# Redesigning an antibody Fv against a Pam3 gp18 domain protein

The target was the cyanophage baseplate Pam3 plug gp18 domain-containing protein from Pelistega.

Target sequence: MYLVPILVGVSYQEQVLDFEGMKIRITLKYNSVCRFWTMDVFEIRSKQMLAQGLSLVCGIPLLNRTLQSFEMFVSDESGENLDPIELSDLGSRNLLFIDLKERL

Starting Fv, numbered sequentially along each chain: VH: DVQLKQSGPGLVQPSQSLSITCTVSGFSLTDYFVHWVRQSPGKGLEWLGVISREGETKYNAAFISRLTISKDNSKSQVFFKMNSLQANDTGIYYCGRRFPFSGLAYWGQGTSVTVSS VL: DIQMTQTTSSLSASLGDRVTISCRASQDIDNDLNWYQQKPDGTVKLLIYYAAHLASGVPSRFSGSGSGTDYSLTISNLEQEDIATYFCQQNRERPYTFGGGTKLEIK

Predicted structure:
């Protein structure tokens, strides 16, 4: 289970992860009007948009139903299973993780 | 919302087979693996095996010769069968599902199995 | 197979105490370690995943720490409901193996 590095308090940020032979571009955007975070996920080598405008919700697997070998998860480190609703939540109380889907 | 409910016999005679049905709700067996774990007085907690989304299996090598896991996706049921039970197979048998990545966050209520010697 | 060792098989403590339960792996498991609570009625609950992350609905008085081969579960401000047996479990490689358990009793 790998932590996606996040700049706390930054409303738009983008990074490329080298993960298990894939180059994954992650774009994180905060909507201050509606108070939620969205994520775009693009696989650079295959040129596939895997998610666009995906709302970050705590406590469920993200990208679980794609054909890709990985999934993502947003935690709530308080244990209350609360979504990231403040600008400061993502990267602090809520962490973003990536790992391979369960394999045989 | 996520539940795993277990059924099956609690008393088994030596050399007989154990059958347990794990009925799941709140998720699809086409989306998640289901694991089996037992607890015995002699060996504590032991991982027994797993069935994949696609219905493929992996077993703990100590049990592979007598363990069969199968499922029916349309009935939301996973089937556990272990042959040739002996007294040291007495224990509590669980089905479980992972969340988020590695921990079994969801457990069945357990099936207490006694093998009379 | 990776062997998981919980040296302390039982532990007595008073309400309000801070207790620490240790777990050692026979090889580096790269924080792929879970902690479970088993109540006397046999119900099992995930407390901690990936060595240090709190599972949903678990009180913050539970915490996990460690790396490599050495891991710990800490319970601060011990409560009556914490009477249980605590198991560590490695998820690094199959077969996934458990520690022998630490039974916690309240004086």
């Amino acid at each position: 289970m790998y932590l996606v590095p996040i700049l706390v308090g930054v409303s738009y940020q983008e990074q490329v992860l080298d993960f298990e032979g894939m180059k994954i571009r992650i774009t994180l955007k905060y909507n201050s009007v509606c108070r939620f975070w969205t994520m775009d996920v693009f696989e650079i080598r295959s040129k596939q948009m895997l998610a666009q405008g995906l709302s970050l919700v705590c406590g469920i697997p993200l990208l679980n139903r794609t054909l890709q070998s990985f999934e993502m998860f947003v935690s709530d480190e308080s244990g209350e299973n609360l979504d990231p609703i403040e600008l400061s939540d993502l990267g602090s109380r809520n962490l973003l993780f990536i790992d391979l889907k369960e394999r045989l | 919302d996520v539940q795993l409910k277990q059924s099956g016999p609690g008393l088994v005679q030596p050399s007989q087979s154990l059958s347990i049905t794990c009925t799941v709700s709140g998720f699809s067996l086409t989306d998640y693996f289901v694991h089996w774990v037992r607890q015995s007085p002699g060996k504590g907690l032991e991982w027994l095996g797993v069935i994949s989304r696609e219905g493929e299996t992996k077993y703990n090598a100590a049990f592979i010769s007598r363990l069969t896991i199968s499922k029916d996706n349309s009935k939301s049921q996973v089937f556990f069968k272990m042959n040739s039970l002996q007294a040291n197979d007495t224990g509590i048998y669980y089905c479980g599902r992972r969340f988020p990545f590695s921990g079994l966050a969801y457990w069945g209520q357990g099936t207490s199995v006694t093998v009379s010697s | 197979d990776i062997q998981m060792t919980q040296t302390t098989s039982s532990l007595s403590a008073s309400l309000g105490d801070r207790v620490t339960i240790s777990c050692r792996a026979s090889q580096d498991i790269d924080n792929d370690l879970n902690w479970y609570q088993q109540k006397p009625d046999g119900t099992v609950k995930l407390l901690i995943y990936y060595a240090a992350h709190l599972a949903s609905g678990v009180p913050s008085r539970f915490s996990g720490s460690g790396s490599g081969t050495d891991y710990s579960l800490t319970i601060s401000n011990l409560e009556q409901e914490d009477i249980a047996t605590y198991f560590c479990q490695q998820n690094r490689e199959r077969p996934y193996t458990f520690g022998g358990g630490t039974k916690l009793e309240i004086k």

All structures and outcomes here were computed, and none was measured in a lab.

## VH P100A with VL L54P/S56G

The model predicted that VH P100A with VL L54P/S56G would strengthen binding. VL Leu54 had only brushed the target's Glu77–Gly79 loop, whereas proline settled against Glu77 and Gly79. VH Ala100 loosened the old contact with target Phe73, which VL Tyr49 picked up, and VL position 56 stayed peripheral. A snugger fit along the loop may have helped, though the substitutions were not tested separately. This candidate became the template, the design on which subsequent substitutions were made.

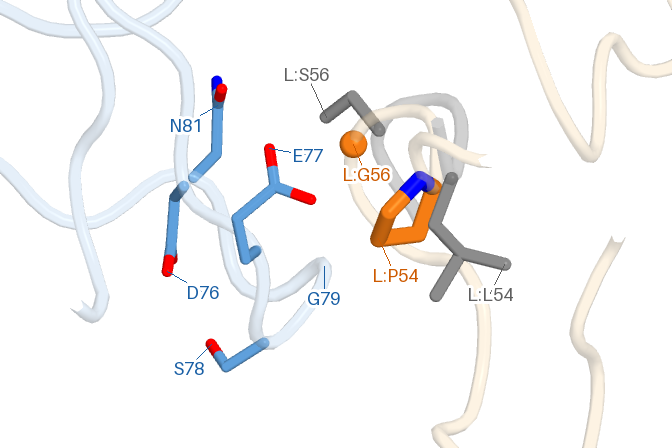
VL L54P/S56G beside target Glu77, Gly79 and Asn81, with old side chains gray, new ones orange and target residues blue. Throughout, dashed lines are the polar contacts of just the one model drawn; only those that persist from model to model count as bonds in the text.

## VL Y50I/R94L

Evaluating VL Y50I/R94L suggested poorer binding. VL Arg94 had hydrogen-bonded to the backbone of target Arg103 and Leu104 and rested against the latter. Leucine, shorter and without a polar tip, made no lasting contact. VL Ile50 still reached target Met1, so the lost grip on the target's C-terminus was the more visible cost. The template stayed.

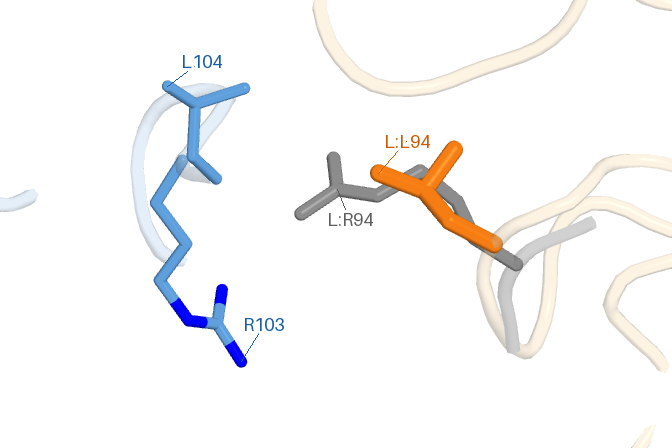
VL R94L near target Arg103 and Leu104.

## VH R53W with VL Y50V/H53K

In the model, VH R53W with VL Y50V/H53K left the Fv far worse at binding. No reliable complex emerged, so the new contacts were unknown. In the template, VH Arg53 had hydrogen-bonded to the target's Glu102 backbone, VL Tyr50 had touched Met1, and VL His53 had bonded to Glu77 beside Phe97. Disturbing all these sites at once was perhaps too much.

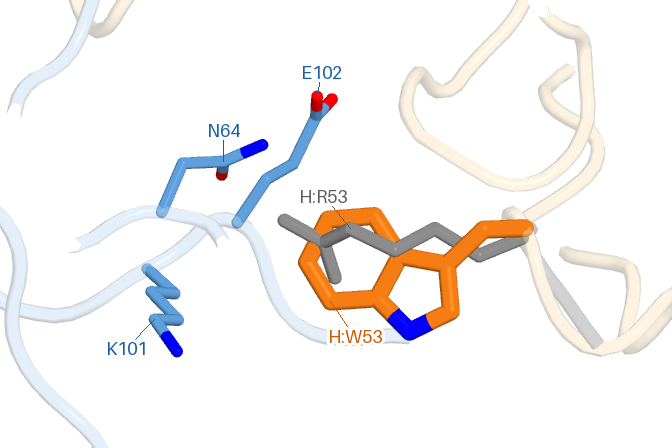
VH R53W laid onto the template's pose, near target Asn64, Lys101 and Glu102.

## VH R53E with VL P54L/R94Y

Introducing VH R53E with VL P54L/R94Y was a predicted setback. VH Glu53 could not donate arginine's hydrogen bond to the target's Glu102 backbone and lost steady contact. VL Leu54 kept target Gly79 but gave up Glu77, while VL Tyr94 lay against target Leu104 without the old backbone bonds. Any of these losses could have mattered, and the template was retained.

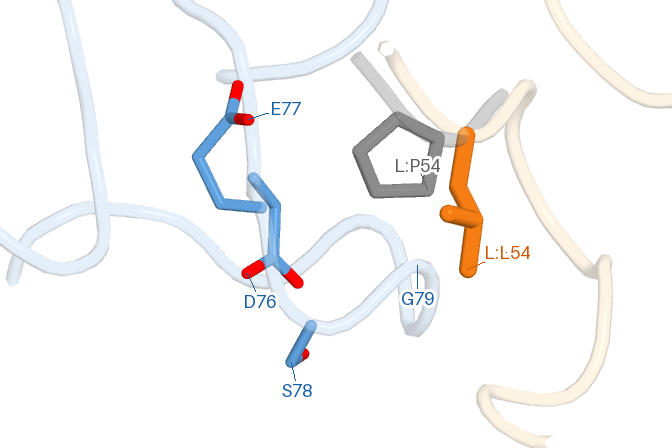
VL P54L beside the target's Asp76–Gly79 stretch.

## VH H35Y/K58A

The computed effect of VH H35Y/K58A on binding was negative. VH Tyr35 preserved histidine's hydrogen bond to target Glu102, but VH Arg53 lost its bond to that residue's backbone and VH Arg98 no longer nestled against it. The larger ring may have crowded its neighbors. VH Ala58 also fell short of lysine's contact with target Leu104.

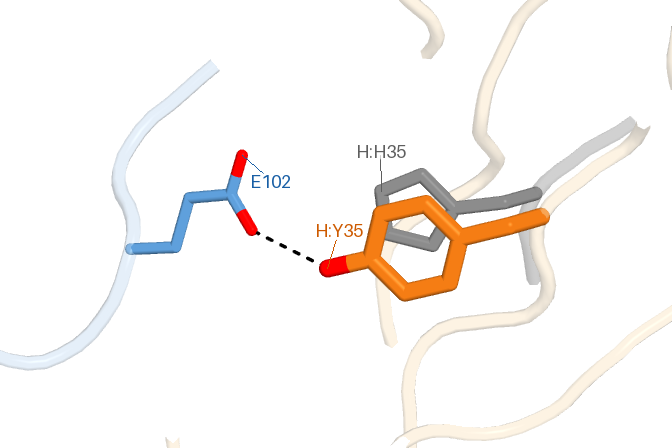
VH H35Y next to target Glu102.

## VH T57I with VL Y50L

The predicted verdict on VH T57I with VL Y50L was sharply reduced binding. VH position 57 only grazed target Leu104 before and after, and VL Leu50 met target Met1 as tyrosine had. Aromatic rings often pair well with methionine, which might favor tyrosine, but the contacts did not explain so large a drop.

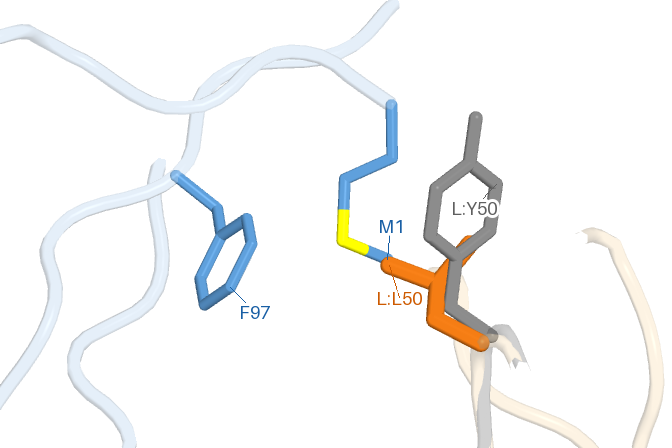
VL Y50L near target Met1 and Phe97.

## VH R98K with VL R94Y

The candidate carrying VH R98K with VL R94Y was expected to bind more strongly than the template. VH Lys98 maintained the salt bridge to target Glu102, and VL Tyr94 gave up backbone hydrogen bonds while still covering target Leu104. VH Arg53 moved its bond from the target's Glu102 backbone to that of Asn64, coming close to the similarly charged Lys101.

VL R94Y had already appeared in a weaker candidate, so its partners evidently mattered. Both substitutions entered the template.

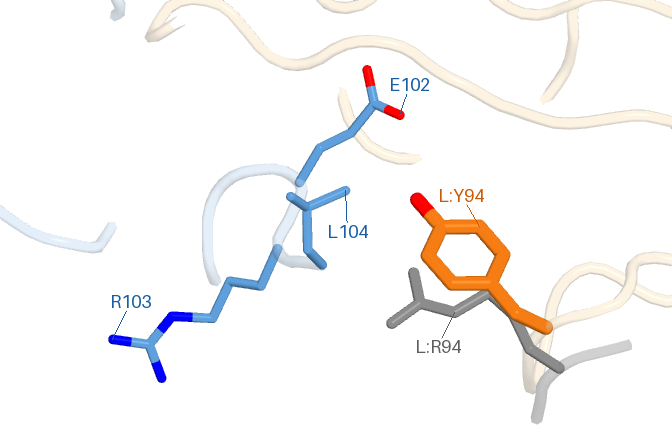
VL R94Y alongside target Glu102, Arg103 and Leu104.

## VH F33V/S52T

Modelling VH F33V/S52T pointed to much poorer binding, and the Fv could not be placed with confidence. VH Phe33 had stretched across target Glu102, Arg103 and Leu104, with VH Ser52 also touching Leu104. Valine probably covered too little of this tail, although threonine's extra methyl could also have interfered.

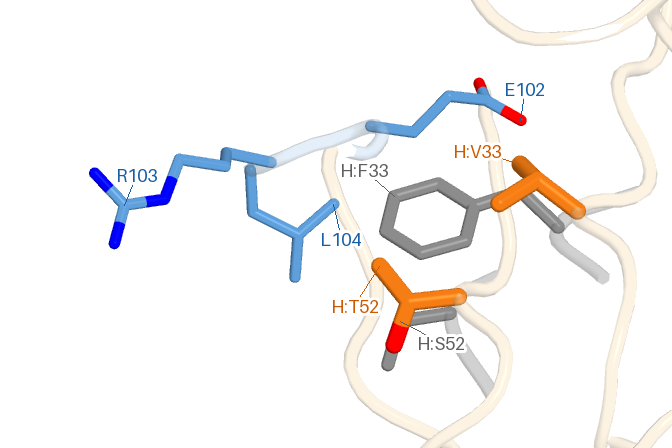
VH F33V/S52T laid onto the template's pose, by target Glu102, Arg103 and Leu104.

## VH Y32P with VL Y94S

VH Y32P with VL Y94S appeared to make the modelled Fv a much weaker binder, again without a dependable pose. VH Tyr32 had rested on target Pro61, and VL Tyr94 on target Leu104. Neither replacement offered a comparable surface, and proline may also have distorted the first VH binding loop.

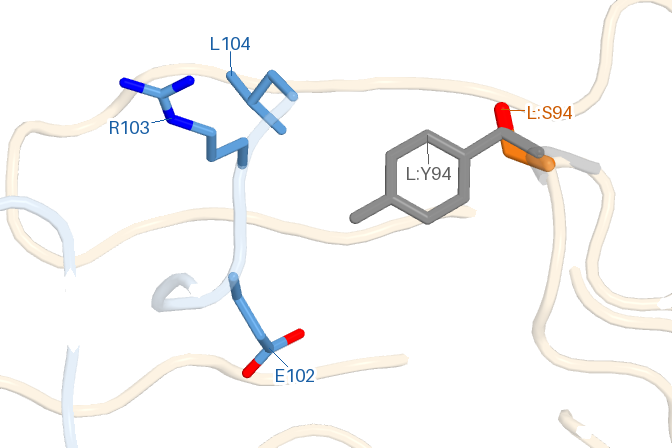
VL Y94S laid onto the template's pose, near target Glu102, Arg103 and Leu104.

## VH F99Y/F101R with VL P54I

In the prediction, VH F99Y/F101R with VL P54I was a major setback. VH Phe101 had occupied a largely hydrophobic target patch that included Met1, Phe73 and Phe97. Arginine turned toward target Asp99, Lys101 and Glu102 instead, forming a salt bridge with Asp99. VH Tyr99 added a bond to the target's Gly59 backbone, while VL Ile54 lost target Glu77. The new polar contacts apparently could not make up for the lost packing.

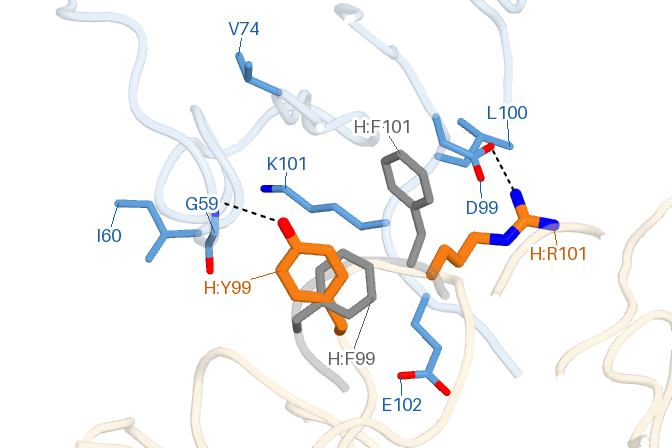
VH F99Y/F101R among target Gly59, Asp99, Lys101 and Glu102.

## VH F33G with VL G56R

The modelled effect of VH F33G with VL G56R was strongly negative. Without its ring, VH position 33 let go of target Arg103 and Leu104 and scarcely reached Glu102, against which VH Lys98 also stopped packing. VL Arg56 gained contact with target Asn81, seemingly poor compensation for uncovering the tail.

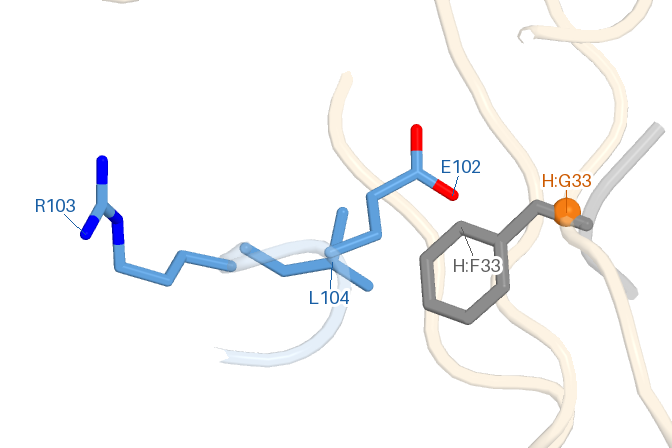
VH F33G opposite target Glu102, Arg103 and Leu104.

## VH F101L with VL Y50V

For VH F101L with VL Y50V, the computed verdict was greatly reduced binding. VH Leu101 still touched target Glu71 and Asp99, but lost Met1, Phe73, Phe97 and Ile98, along with the main-chain hydrogen bond to Glu71. Leucine there seemed unable to fill the patch. VL Val50 kept target Met1, yet could have shared the blame, since every candidate lacking VL Tyr50 had fared worse.

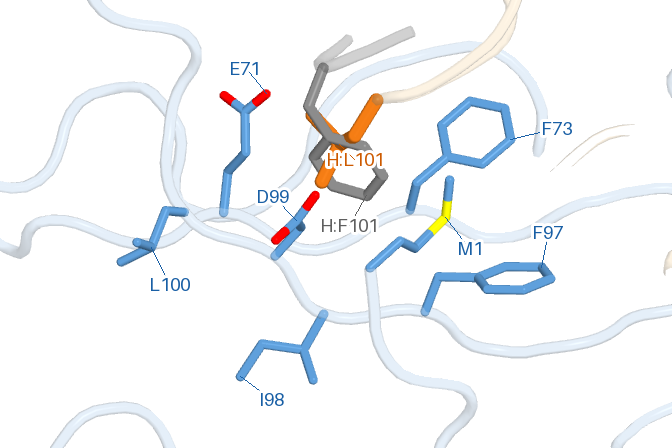
VH F101L amid target Met1, Glu71, Phe73, Phe97 and Asp99.

## VH K98N/F99R

The VH K98N/F99R candidate was predicted to bind far more weakly, and no convincing pose was found. Neutral asparagine could not reproduce VH Lys98's salt bridge to target Glu102, and arginine introduced a charge where VH Phe99 had met target Phe73. Either mismatch might have been enough.

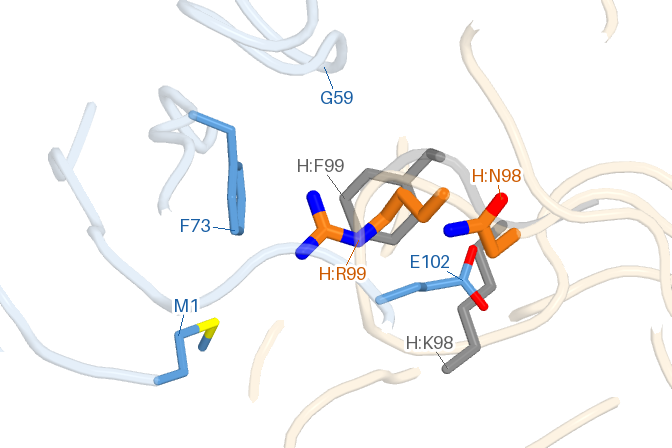
VH K98N/F99R laid onto the template's pose, near target Phe73 and Glu102.

## VH F101S/S102L

The calculation for VH F101S/S102L suggested better binding. VH Ser101 kept the main-chain bond to target Glu71, added hydrogen bonds to Asp99 and the Leu100 backbone, and touched Glu102. VH position 102, previously without stable contact, now pressed a leucine against target Met1 and Phe73.

The pair seemed to divide the work, with serine serving the polar groups and leucine taking over hydrophobic contacts. The earlier replacements of VH Phe101 had had no such neighbor to cover for them. This candidate became the template.

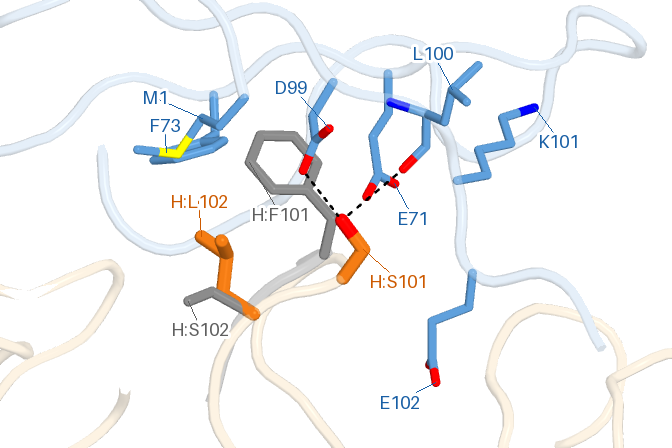
VH F101S/S102L with target Met1, Glu71, Phe73, Asp99 and Leu100.

## VH R53G/T57Y with VL G56V

In the model, VH R53G/T57Y with VL G56V left the Fv worse at binding. Glycine removed VH Arg53's hydrogen bonds to target Asn64, and nearby VH Asp31 and Tyr32 lost contacts with the target's Pro61–Arg65 stretch. Arginine may have steadied this edge despite its closeness to target Lys101. VH Tyr57 remained marginal, and VL Val56 gained contact with target Asn81.

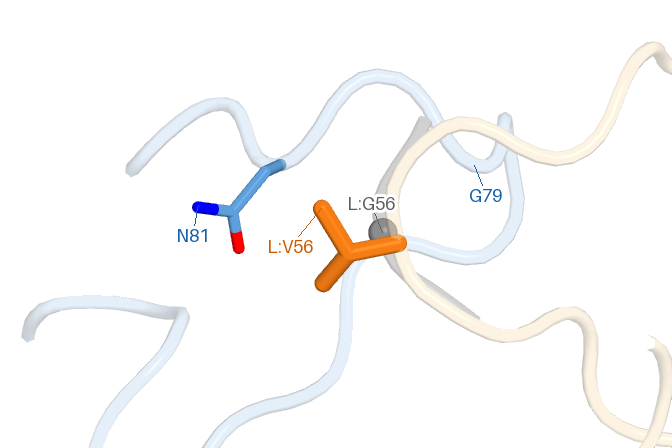
VL G56V near target Gly79 and Asn81.

## VH T57I/L102Y with VL P54K

Adding VH T57I/L102Y with VL P54K set predicted binding back. VH Tyr102 kept target Met1 and Phe73 and bonded to Asp99, but VH Ser101 lost its bonds to target Glu71 and Leu100, perhaps displaced by the ring. VL Lys54 lost target Glu77 despite their opposite charges, and VH Ile57 still hardly reached the target.

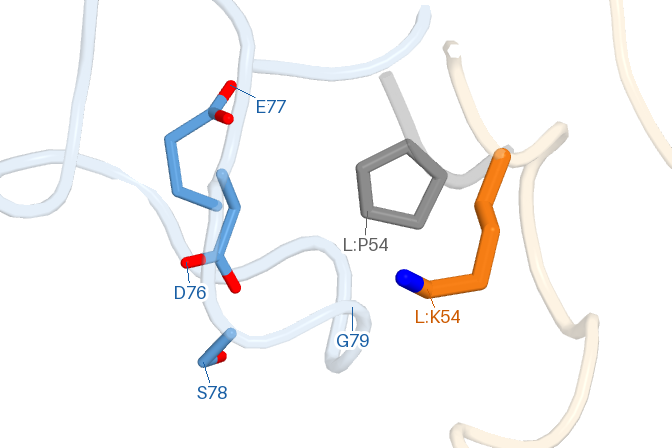
VL P54K beside the target's Asp76–Gly79 stretch.

## VH F33A/S101L with VL Y94L

The predicted effect of VH F33A/S101L with VL Y94L was severely negative, leaving no trustworthy complex. The substitutions removed the rings of VH Phe33 and VL Tyr94 from the target's tail, and the VH Ser101 hydroxyl from beside target Asp99 and Leu100. Their individual costs could not be separated.

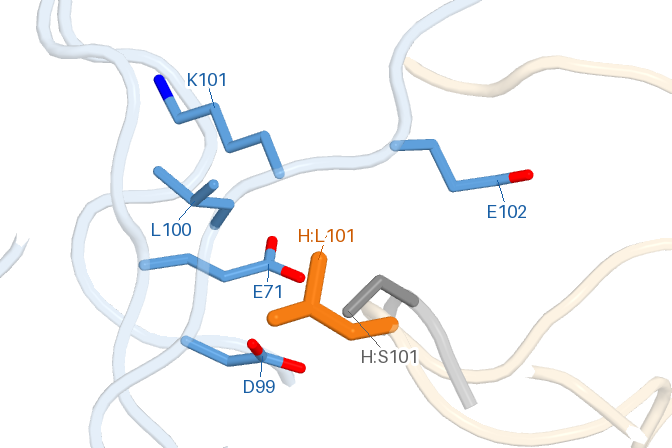
VH S101L laid onto the template's pose, near target Glu71, Asp99 and Leu100.

## VL P54T/Y94L

The modelled verdict on VL P54T/Y94L was markedly reduced binding. VL Thr54 lost target Glu77, like every other replacement for that proline. VL Leu94 held neither tyrosine's bond to the target's Arg103 backbone nor its contact with Leu104, and VH Asp31 and Arg53 lost their bonds to target Asn64. Loosening both VL contacts may have shifted the whole Fv. The template stood.

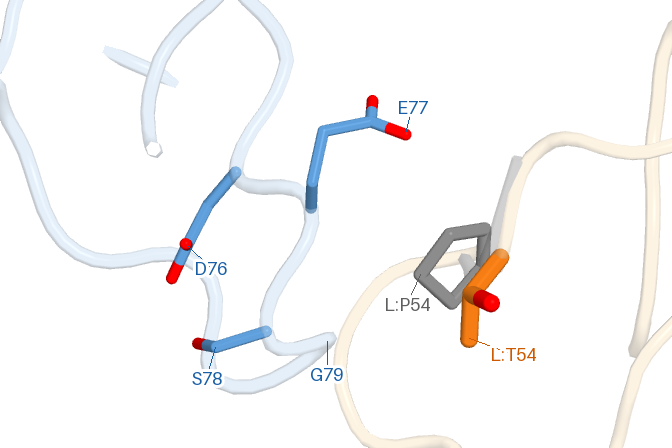
VL P54T beside the target's Asp76–Gly79 stretch.

## What this target wants from a binder

The best design combined VH R98K/P100A/F101S/S102L with VL L54P/S56G/R94Y. Its interface was modelled with confidence, and its predicted binding was far better than that of the starting Fv.

Final sequence: VH: DVQLKQSGPGLVQPSQSLSITCTVSGFSLTDYFVHWVRQSPGKGLEWLGVISREGETKYNAAFISRLTISKDNSKSQVFFKMNSLQANDTGIYYCGRKFASLGLAYWGQGTSVTVSS VL: DIQMTQTTSSLSASLGDRVTISCRASQDIDNDLNWYQQKPDGTVKLLIYYAAHPAGGVPSRFSGSGSGTDYSLTISNLEQEDIATYFCQQNREYPYTFGGGTKLEIK

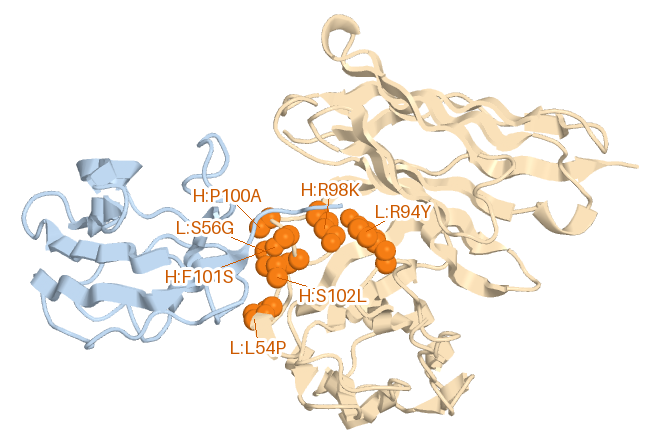
The final complex, with the target pale blue, the Fv pale orange and side chains that differ from the start as orange spheres.

The predictions favored a firm hold on the target's Glu102–Leu104 tail. That meant a broad ring at VH 33, histidine at VH 35 and a positive charge at VH 98 facing Glu102. VL 94 did best with a side chain able to both cover target Leu104 and hydrogen-bond to the backbone, as tyrosine did.

The target's Met1 and Phe73 called for hydrophobic cover, supplied by VH Phe99 and Leu102 and VL Tyr49 and Tyr50. With that in place, a small polar residue at VH 101 suited target Glu71, Asp99 and Leu100. At the edges, the model preferred VL Pro54 against target Glu77 and Gly79, VL His53 bonded to Glu77, and VH Arg53 bonded to target Asn64, beside VH Asp31's salt bridge to Arg65.

The predictions argued against shrinking VH Phe33, placing leucine or serine at VL 94, swapping VL Tyr50 for an aliphatic residue, or removing VH Phe101 without replacing its hydrophobic contacts. Larger side chains at VH 57 and VL 56 showed no benefit. Because every candidate combined substitutions, these preferences remained inferences rather than isolated effects.